# Side-chain swaps in a minibinder against Staphylococcus epidermidis SERP0684

The site on the UPF0223 protein SERP0684 from Staphylococcus epidermidis posed a problem of mixed chemistry. Methionine and isoleucine lay among polar side chains on a helix, beside a loop bearing tyrosine and leucines. A 78-residue helical minibinder had to cover the nonpolar surface while accommodating its polar neighbours.

Target sequence: MEYQYPLDLDWTNDEMMKVIHFFNKIENYYEASVKGDEVLNAYKNFKHIVPGKADEKQIFKEFENKSGYNSYKVVQEIKKNPNQTLFSKDFD

Starting binder sequence: SRSEARRRLRAKIEEDREAAEAVRDEAPELHADLMDEAAAAAEEADNEESSEEELDIFYRVAKNNREMRLQRYRRRLQ

Folding the sequences together gives this model.
């Protein structure tokens, strides 16, 4: 399956790496497991690059359209229990 | 490993440079665009301070950005 990260080609290399790093943590949540503090640290760095809520919602929507992963939901779950290792959740 | 991640990124850069040269005569603006992207990736691959994780992440950046640049170019042709 083709995947695409919704990067902005005007970003610096460091900014692009931080945004992809955040989405890699979201992918780890759905595909394997991820530590909550790692997601929150990656999200904080992402927010420095994308501080606006509207821009964040658009980027999260674009990523979900490509991946099927809900970044907002993962961030909200991590905020409830930031020191836990989280596993993918399957809904049937 | 860090050395395996660096080798993979360098192989990707070589592949991208070859792809850029293949379109040099037909699409000089795309060629320049792809060469600029390859140069950015080479800068990261040559950074001896880069961790395995950083090298793996930038491999994904390079792969993603080539596809984004190709899609942008194809849209201009229409």
């Amino acid at each position: 399956m083709e995947y695409q990260y919704p990067l902005d080609l005007d970003w610096t290399n460091d900014e692009m790496m931080k945004v992809i790093h955040f989405f890699n943590k979201i992918e780890n949540y759905y595909e394997a497991s991820v530590k909550g503090d790692e997601v929150l640290n990656a999200y904080k760095n992402f927010k420095h690059i994308v501080p606006g809520k509207a821009d964040e919602k658009q980027i999260f929507k674009e990523f979900e359209n490509k991946s099927g992963y809900n970044s907002y939901k993962v961030v909200q779950e991590i905020k409830k229990n930031p020191n836990q290792t989280l596993f993918s959740k399957d809904f049937d | 490993s860090r050395s395996e991640a660096r080798r993979r990124l360098r192989a990707k850069i070589e592949e991208d440079r070859e792809a850029a040269e293949a379109v040099r005569d037909e699409a000089p603006e795309l060629h320049a665009d792809l060469m600029d992207e390859a140069a950015a990736a080479a800068e990261e691959a040559d950074n001896e301070e880069s961790s395995e994780e950083e090298l793996d992440i930038f491999y994904r950046v390079a792969k993603n950005n080539r596809e984004m640049r190709l899609q942008r170019y194809r849209r201009r042709l229409q």

All structures and effects came from computation, and none was measured experimentally. Each step was made on the working design, the best-ranked variant at that point. Residues belong to the binder unless marked as the target's.

## Helix 3 and the flanking helix 2

Step 1, F58I+M68I, changed helix 3, where Phe58 lay against target Asn13 and Met17, and Met68 against target Leu7 and Leu9. Predicted binding was greatly reduced, and the starting design was retained. No reliable pose emerged. Branched isoleucine may have fitted poorly at either position.

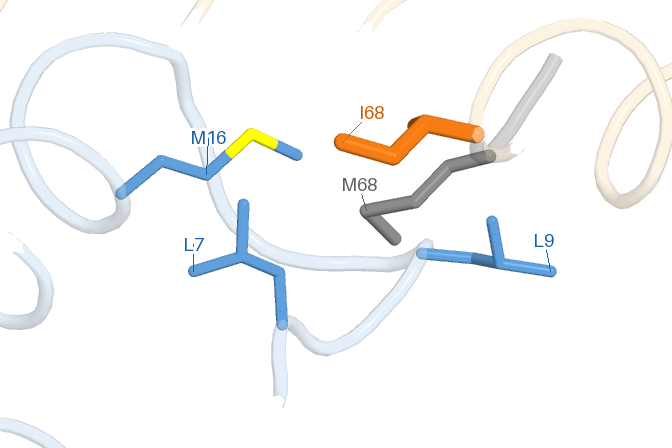
M68I near target Leu7, Leu9 and Met16, with the old binder overlaid on the new pose (old side chain gray, new orange, target residues blue). Each close-up shows one of several predicted models, with close polar atoms joined by dashes; a bond that most other predictions lack is treated as absent in the text.

In step 2, A40D+R60K, Ala40 of helix 2 had grazed target Asn13, while Arg60 had contacted target Ile20 and hydrogen-bonded to target Asn24. The variant ranked higher and became the working design. Asp40 hydrogen-bonded to target Asn13, and Lys60 kept arginine's partners while also reaching target Tyr5. Either the polar contact or the aromatic packing could have contributed.

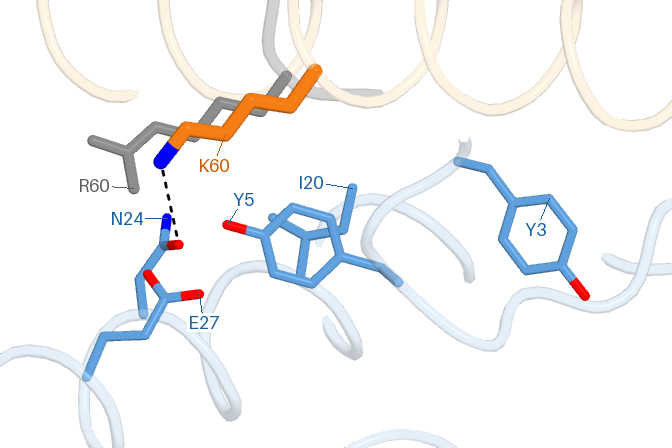
R60K with target Tyr5, Ile20 and Asn24.

Step 3, N65M+R72W, replaced Asn65, which rested on target Leu9 and Met16, and Arg72, which skimmed target Leu9. The pair was predicted to be neutral and was set aside. Met65 retained only target Met16, while Trp72 covered target Leu9, so gain and loss may have cancelled.

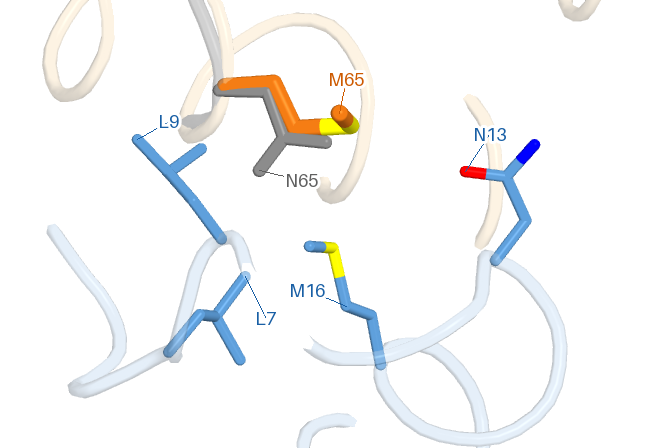
N65M with target Leu9, Asn13 and Met16.

Step 4 introduced E37V+E44I into helix 2, where Glu37 brushed target Leu9 and Glu44 had no consistent partner. Predicted affinity decreased sharply, and both swaps were dropped. Val37 only grazed target Asn13, and Ile44 remained unengaged. Phe58 lost target Asn13 and Val61 lost target Met16, suggesting an indirect disturbance of helix 3.

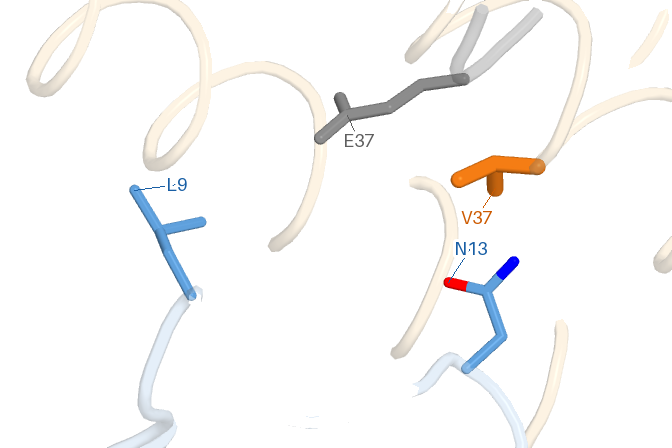
E37V with target Leu9 and Asn13.

## Where the target's loop meets its helix

Step 5 combined N64V+N65R. Asn64 had hydrogen-bonded to the backbone of target Gln4 and Tyr5 and touched target Tyr5 and Leu7, while Asn65 lay on target Leu9 and Met16. Predicted binding was improved, and both swaps were carried forward. Val64 contacted only target Leu7. Arg65 preserved asparagine's packing and hydrogen-bonded to target Asn13, so its long aliphatic stem and polar tip plausibly suited this mixed surface. Elsewhere, Glu53 gained a salt bridge to target Lys25.

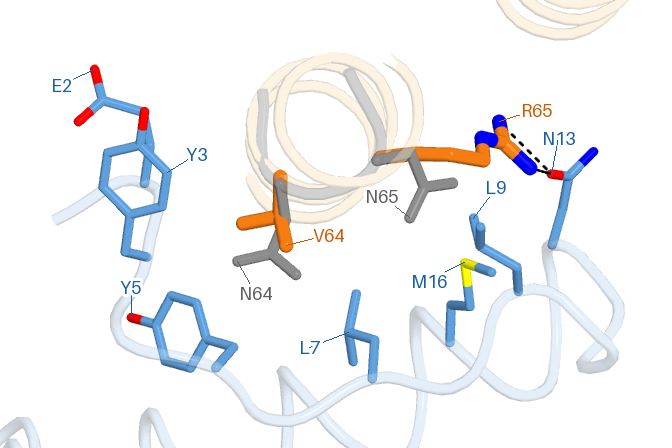
N64V+N65R with target Tyr5, Leu7, Leu9, Asn13 and Met16.

Step 6, I57G+K60Q, altered Ile57, seated against target Met17, Ile20 and His21, and Lys60, which engaged target Tyr5, Ile20 and Asn24. The variant ranked lower and was discarded. Gly57 scarcely reached the target, and Gln60 kept only target Tyr5. Poorer coverage of the target helix was a likely cause, although glycine may also have loosened helix 3.

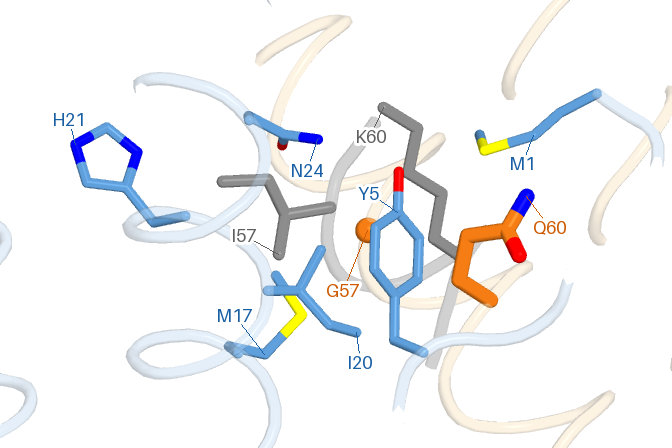
I57G+K60Q with target Tyr5, Met17, Ile20, His21 and Asn24.

Step 7 made E37V alone, at a glutamate that by then had no stable target contact. The swap was predicted to be strongly deleterious and was rejected. Val37 was equally unengaged, but Arg65 and Arg69 no longer packed against target Leu9. Direct contacts did not explain the result. The lost charge or valine's low helix propensity might have mattered, here and in step 4.

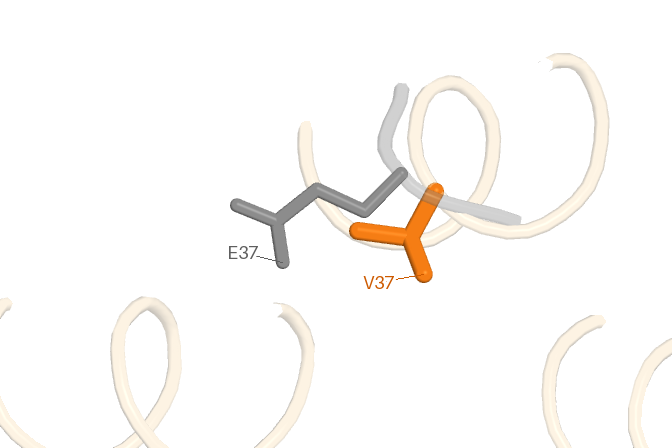
E37V, with no target residue near enough to be drawn.

Before step 8, K60R+R65Q, Lys60 met target Tyr5, Ile20 and Asn24, and Arg65 met target Leu9, Asn13 and Met16. The variant ranked far lower and was not kept. Arg60 gained a salt bridge to target Glu27, while Gln65 still hydrogen-bonded to target Asn13 but lost target Leu9. Glutamine may have been too short to span the patch, though the swaps were not tested separately.

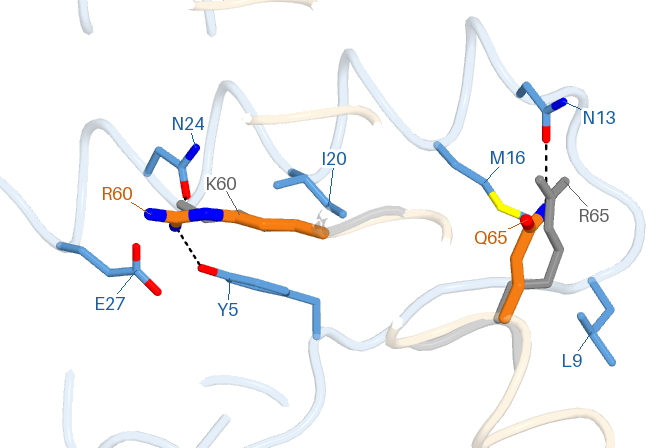
K60R+R65Q with target Tyr5, Leu9, Asn13, Asn24 and Glu27.

Step 9, F58H+R65V, removed Phe58 from target Asn13 and Met17, and Arg65 from target Leu9, Asn13 and Met16. Predicted binding was severely reduced, leaving the working design in place. The complex could not be modelled with confidence. A more polar ring at 58 or a short, nonpolar side chain at 65 might have been responsible.

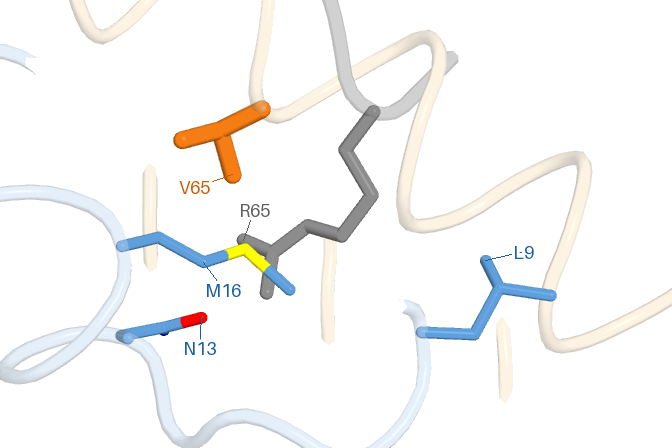
R65V with target Leu9, Asn13 and Met16.

In step 10, V64L+R74L, Val64 had touched target Leu7, whereas Arg74 had no regular partner. The pair was predicted to be harmful and was dropped. Leu64 still met target Leu7, and Leu74 made no lasting contact. Lys60 lost its hydrogen bond to target Asn24 and Arg65 its packing against target Leu9, perhaps because the bulkier leucine at 64 shifted the helix.

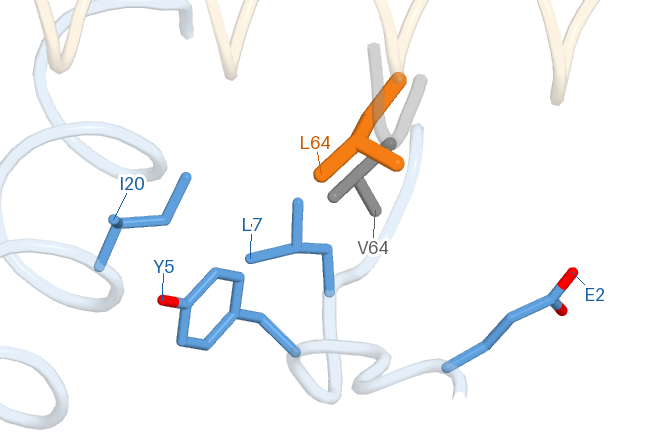
V64L with target Tyr5, Leu7 and Ile20.

Step 11, F58M, exchanged the aromatic ring lying against target Asn13 and Met17. Predicted affinity increased, and Met58 joined the working design. It kept the same partners, while Asp40 went from hydrogen bonding to packing against target Asn13. The contacts offered no clear explanation, but a flexible, unbranched side chain may have fitted this surface more closely.

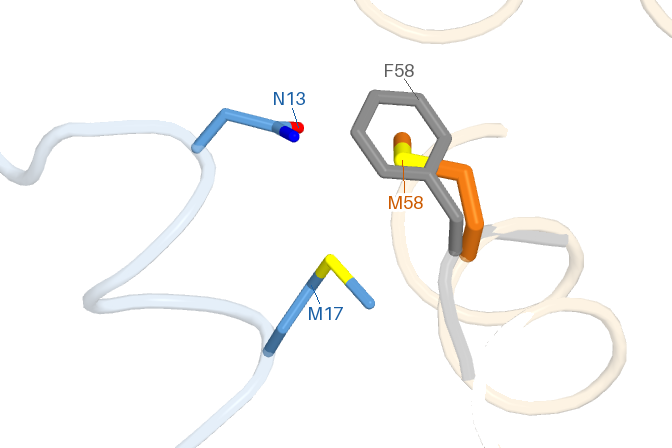
F58M with target Asn13 and Met17.

## The loop leucines and the interface rim

Step 12, R69I+R72N, replaced arginines near the end of helix 3, both leaning on target Leu9. The variant ranked much lower and was discarded. Neither Ile69 nor Asn72 held a persistent contact, and Lys60 no longer lay against target Tyr5 and Ile20. The shorter side chains probably could not reach the loop.

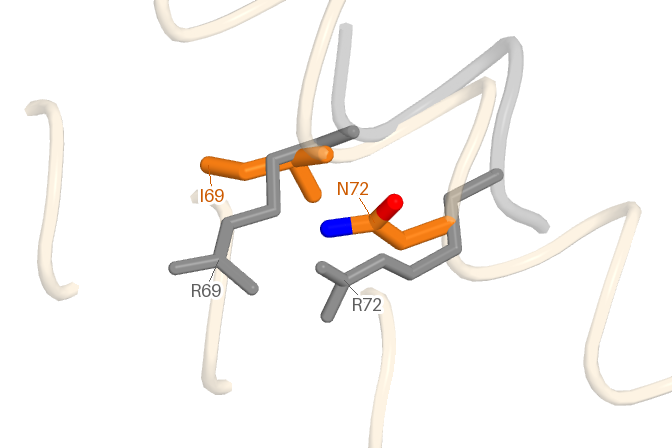
R69I+R72N, with the old binder overlaid on the new pose and no target residue near enough to be drawn.

Step 13, V64I+R69I, changed Val64, next to target Leu7, and Arg69, next to target Leu9. Predicted binding was reduced, so neither swap was retained. Ile64 preserved its contact, but Ile69 only brushed target Leu9, and Lys60 lost target Tyr5 and its hydrogen bond to target Asn24. Insufficient reach at 69 was again plausible, though R69I was never isolated.

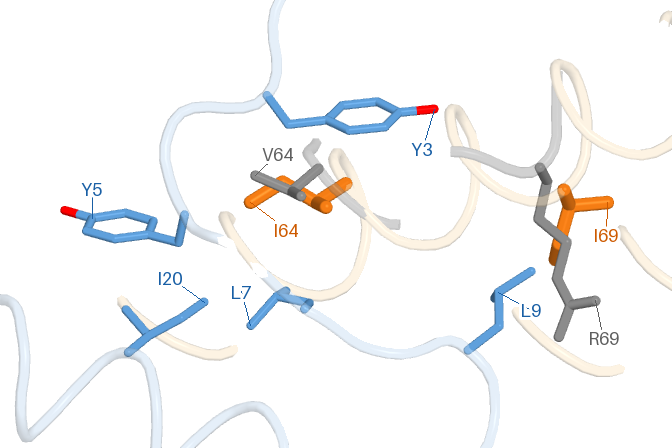
V64I+R69I with target Tyr5, Leu7 and Leu9.

In step 14, V64N restored asparagine where valine had contacted target Leu7. Predicted binding was essentially unchanged, and Val64 stayed. Asn64 regained backbone-mediated hydrogen bonds with target Gln4 and Tyr5, while Arg65 lost its bond to target Asn13. The cost of dehydrating polar groups may have offset the new bonds. This reversion suggested that N65R had supplied most of the gain in step 5.

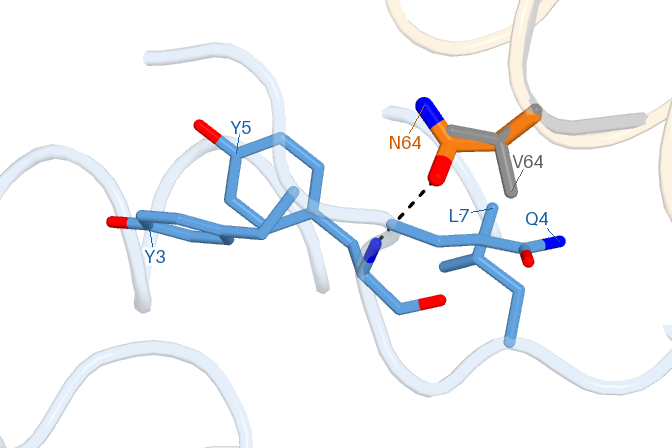
V64N with target Tyr3, Gln4, Tyr5 and Leu7.

Step 15, D40S+E54M, removed the acidic Asp40, which rested against target Asn13, and Glu54, which skimmed target Met17. Predicted affinity decreased, and the pair was rejected. Ser40 hydrogen-bonded to target Asn13, and Met54 remained marginal to target Met17. These contacts did not account for the decline, which might have reflected the lost negative charge.

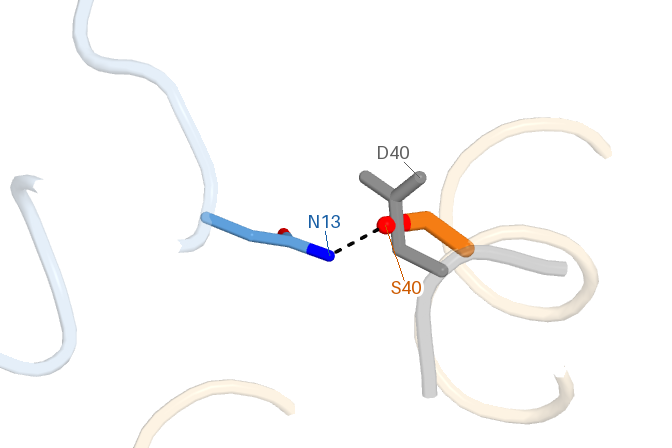
D40S with target Asn13.

Step 16, R69W+R72L, placed hydrophobic residues where Arg69 and Arg72 adjoined target Leu9. The combination was predicted to be very harmful and was not adopted. Trp69 and Leu72 both still touched target Leu9, while Lys60 lost target Tyr5. Contact alone therefore seemed insufficient, and arginine's charge or flexibility may have mattered at one or both positions.

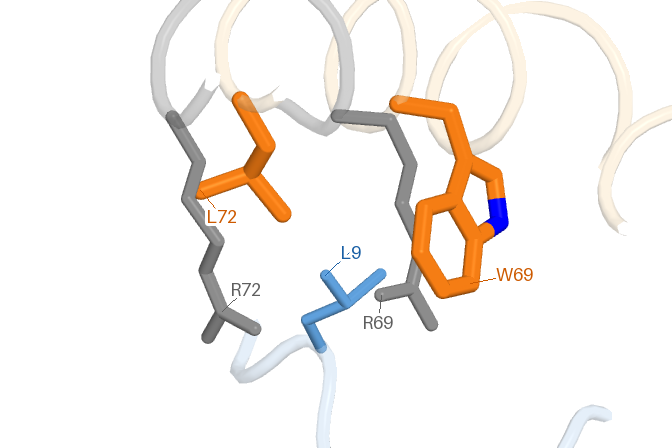
R69W+R72L with target Leu9.

## The assembled interface

The best design carried A40D+F58M+R60K+N64V+N65R. It ranked far higher than the start, and its interface was predicted with confidence.

Final binder sequence: SRSEARRRLRAKIEEDREAAEAVRDEAPELHADLMDEAADAAEEADNEESSEEELDIMYKVAKVRREMRLQRYRRRLQ

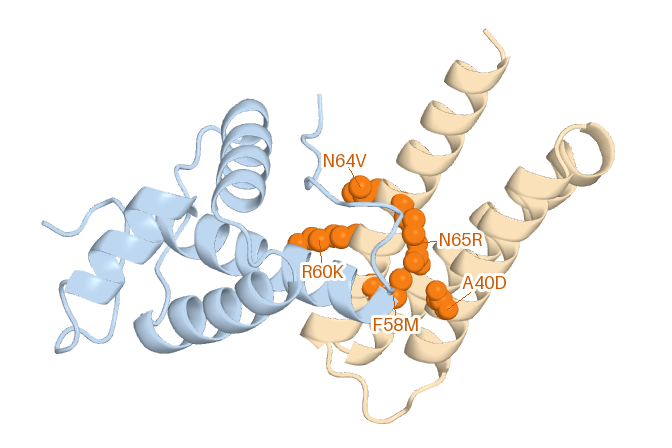
The final complex, with the target in pale blue, the binder in pale orange and side chains that differ from the start as orange spheres.

The predictions favored a nonpolar core on helix 3, with Ile57, a flexible Met58 and Val61 together covering target Met16, Met17 and Ile20, and Met68 against target Leu7 and Leu9. Around it they favored long, charged side chains: Lys60 between target Tyr5 and Asn24, Arg65 across target Leu9, Asn13 and Met16, and Arg69 and Arg72 beside target Leu9. At the rim, Asp40 met target Asn13 and Glu53 paired with target Lys25. Position 64 accepted valine or asparagine.

The clearest single swap to avoid was E37V, although that position lacked a stable target contact. Paired swaps also argued against glycine at 57, isoleucine or histidine at 58, shorter residues at 65, hydrophobic replacements at 69, and removing the acids at 40 and 54 together. Added hydrogen bonds or salt bridges did not by themselves ensure improved predicted binding.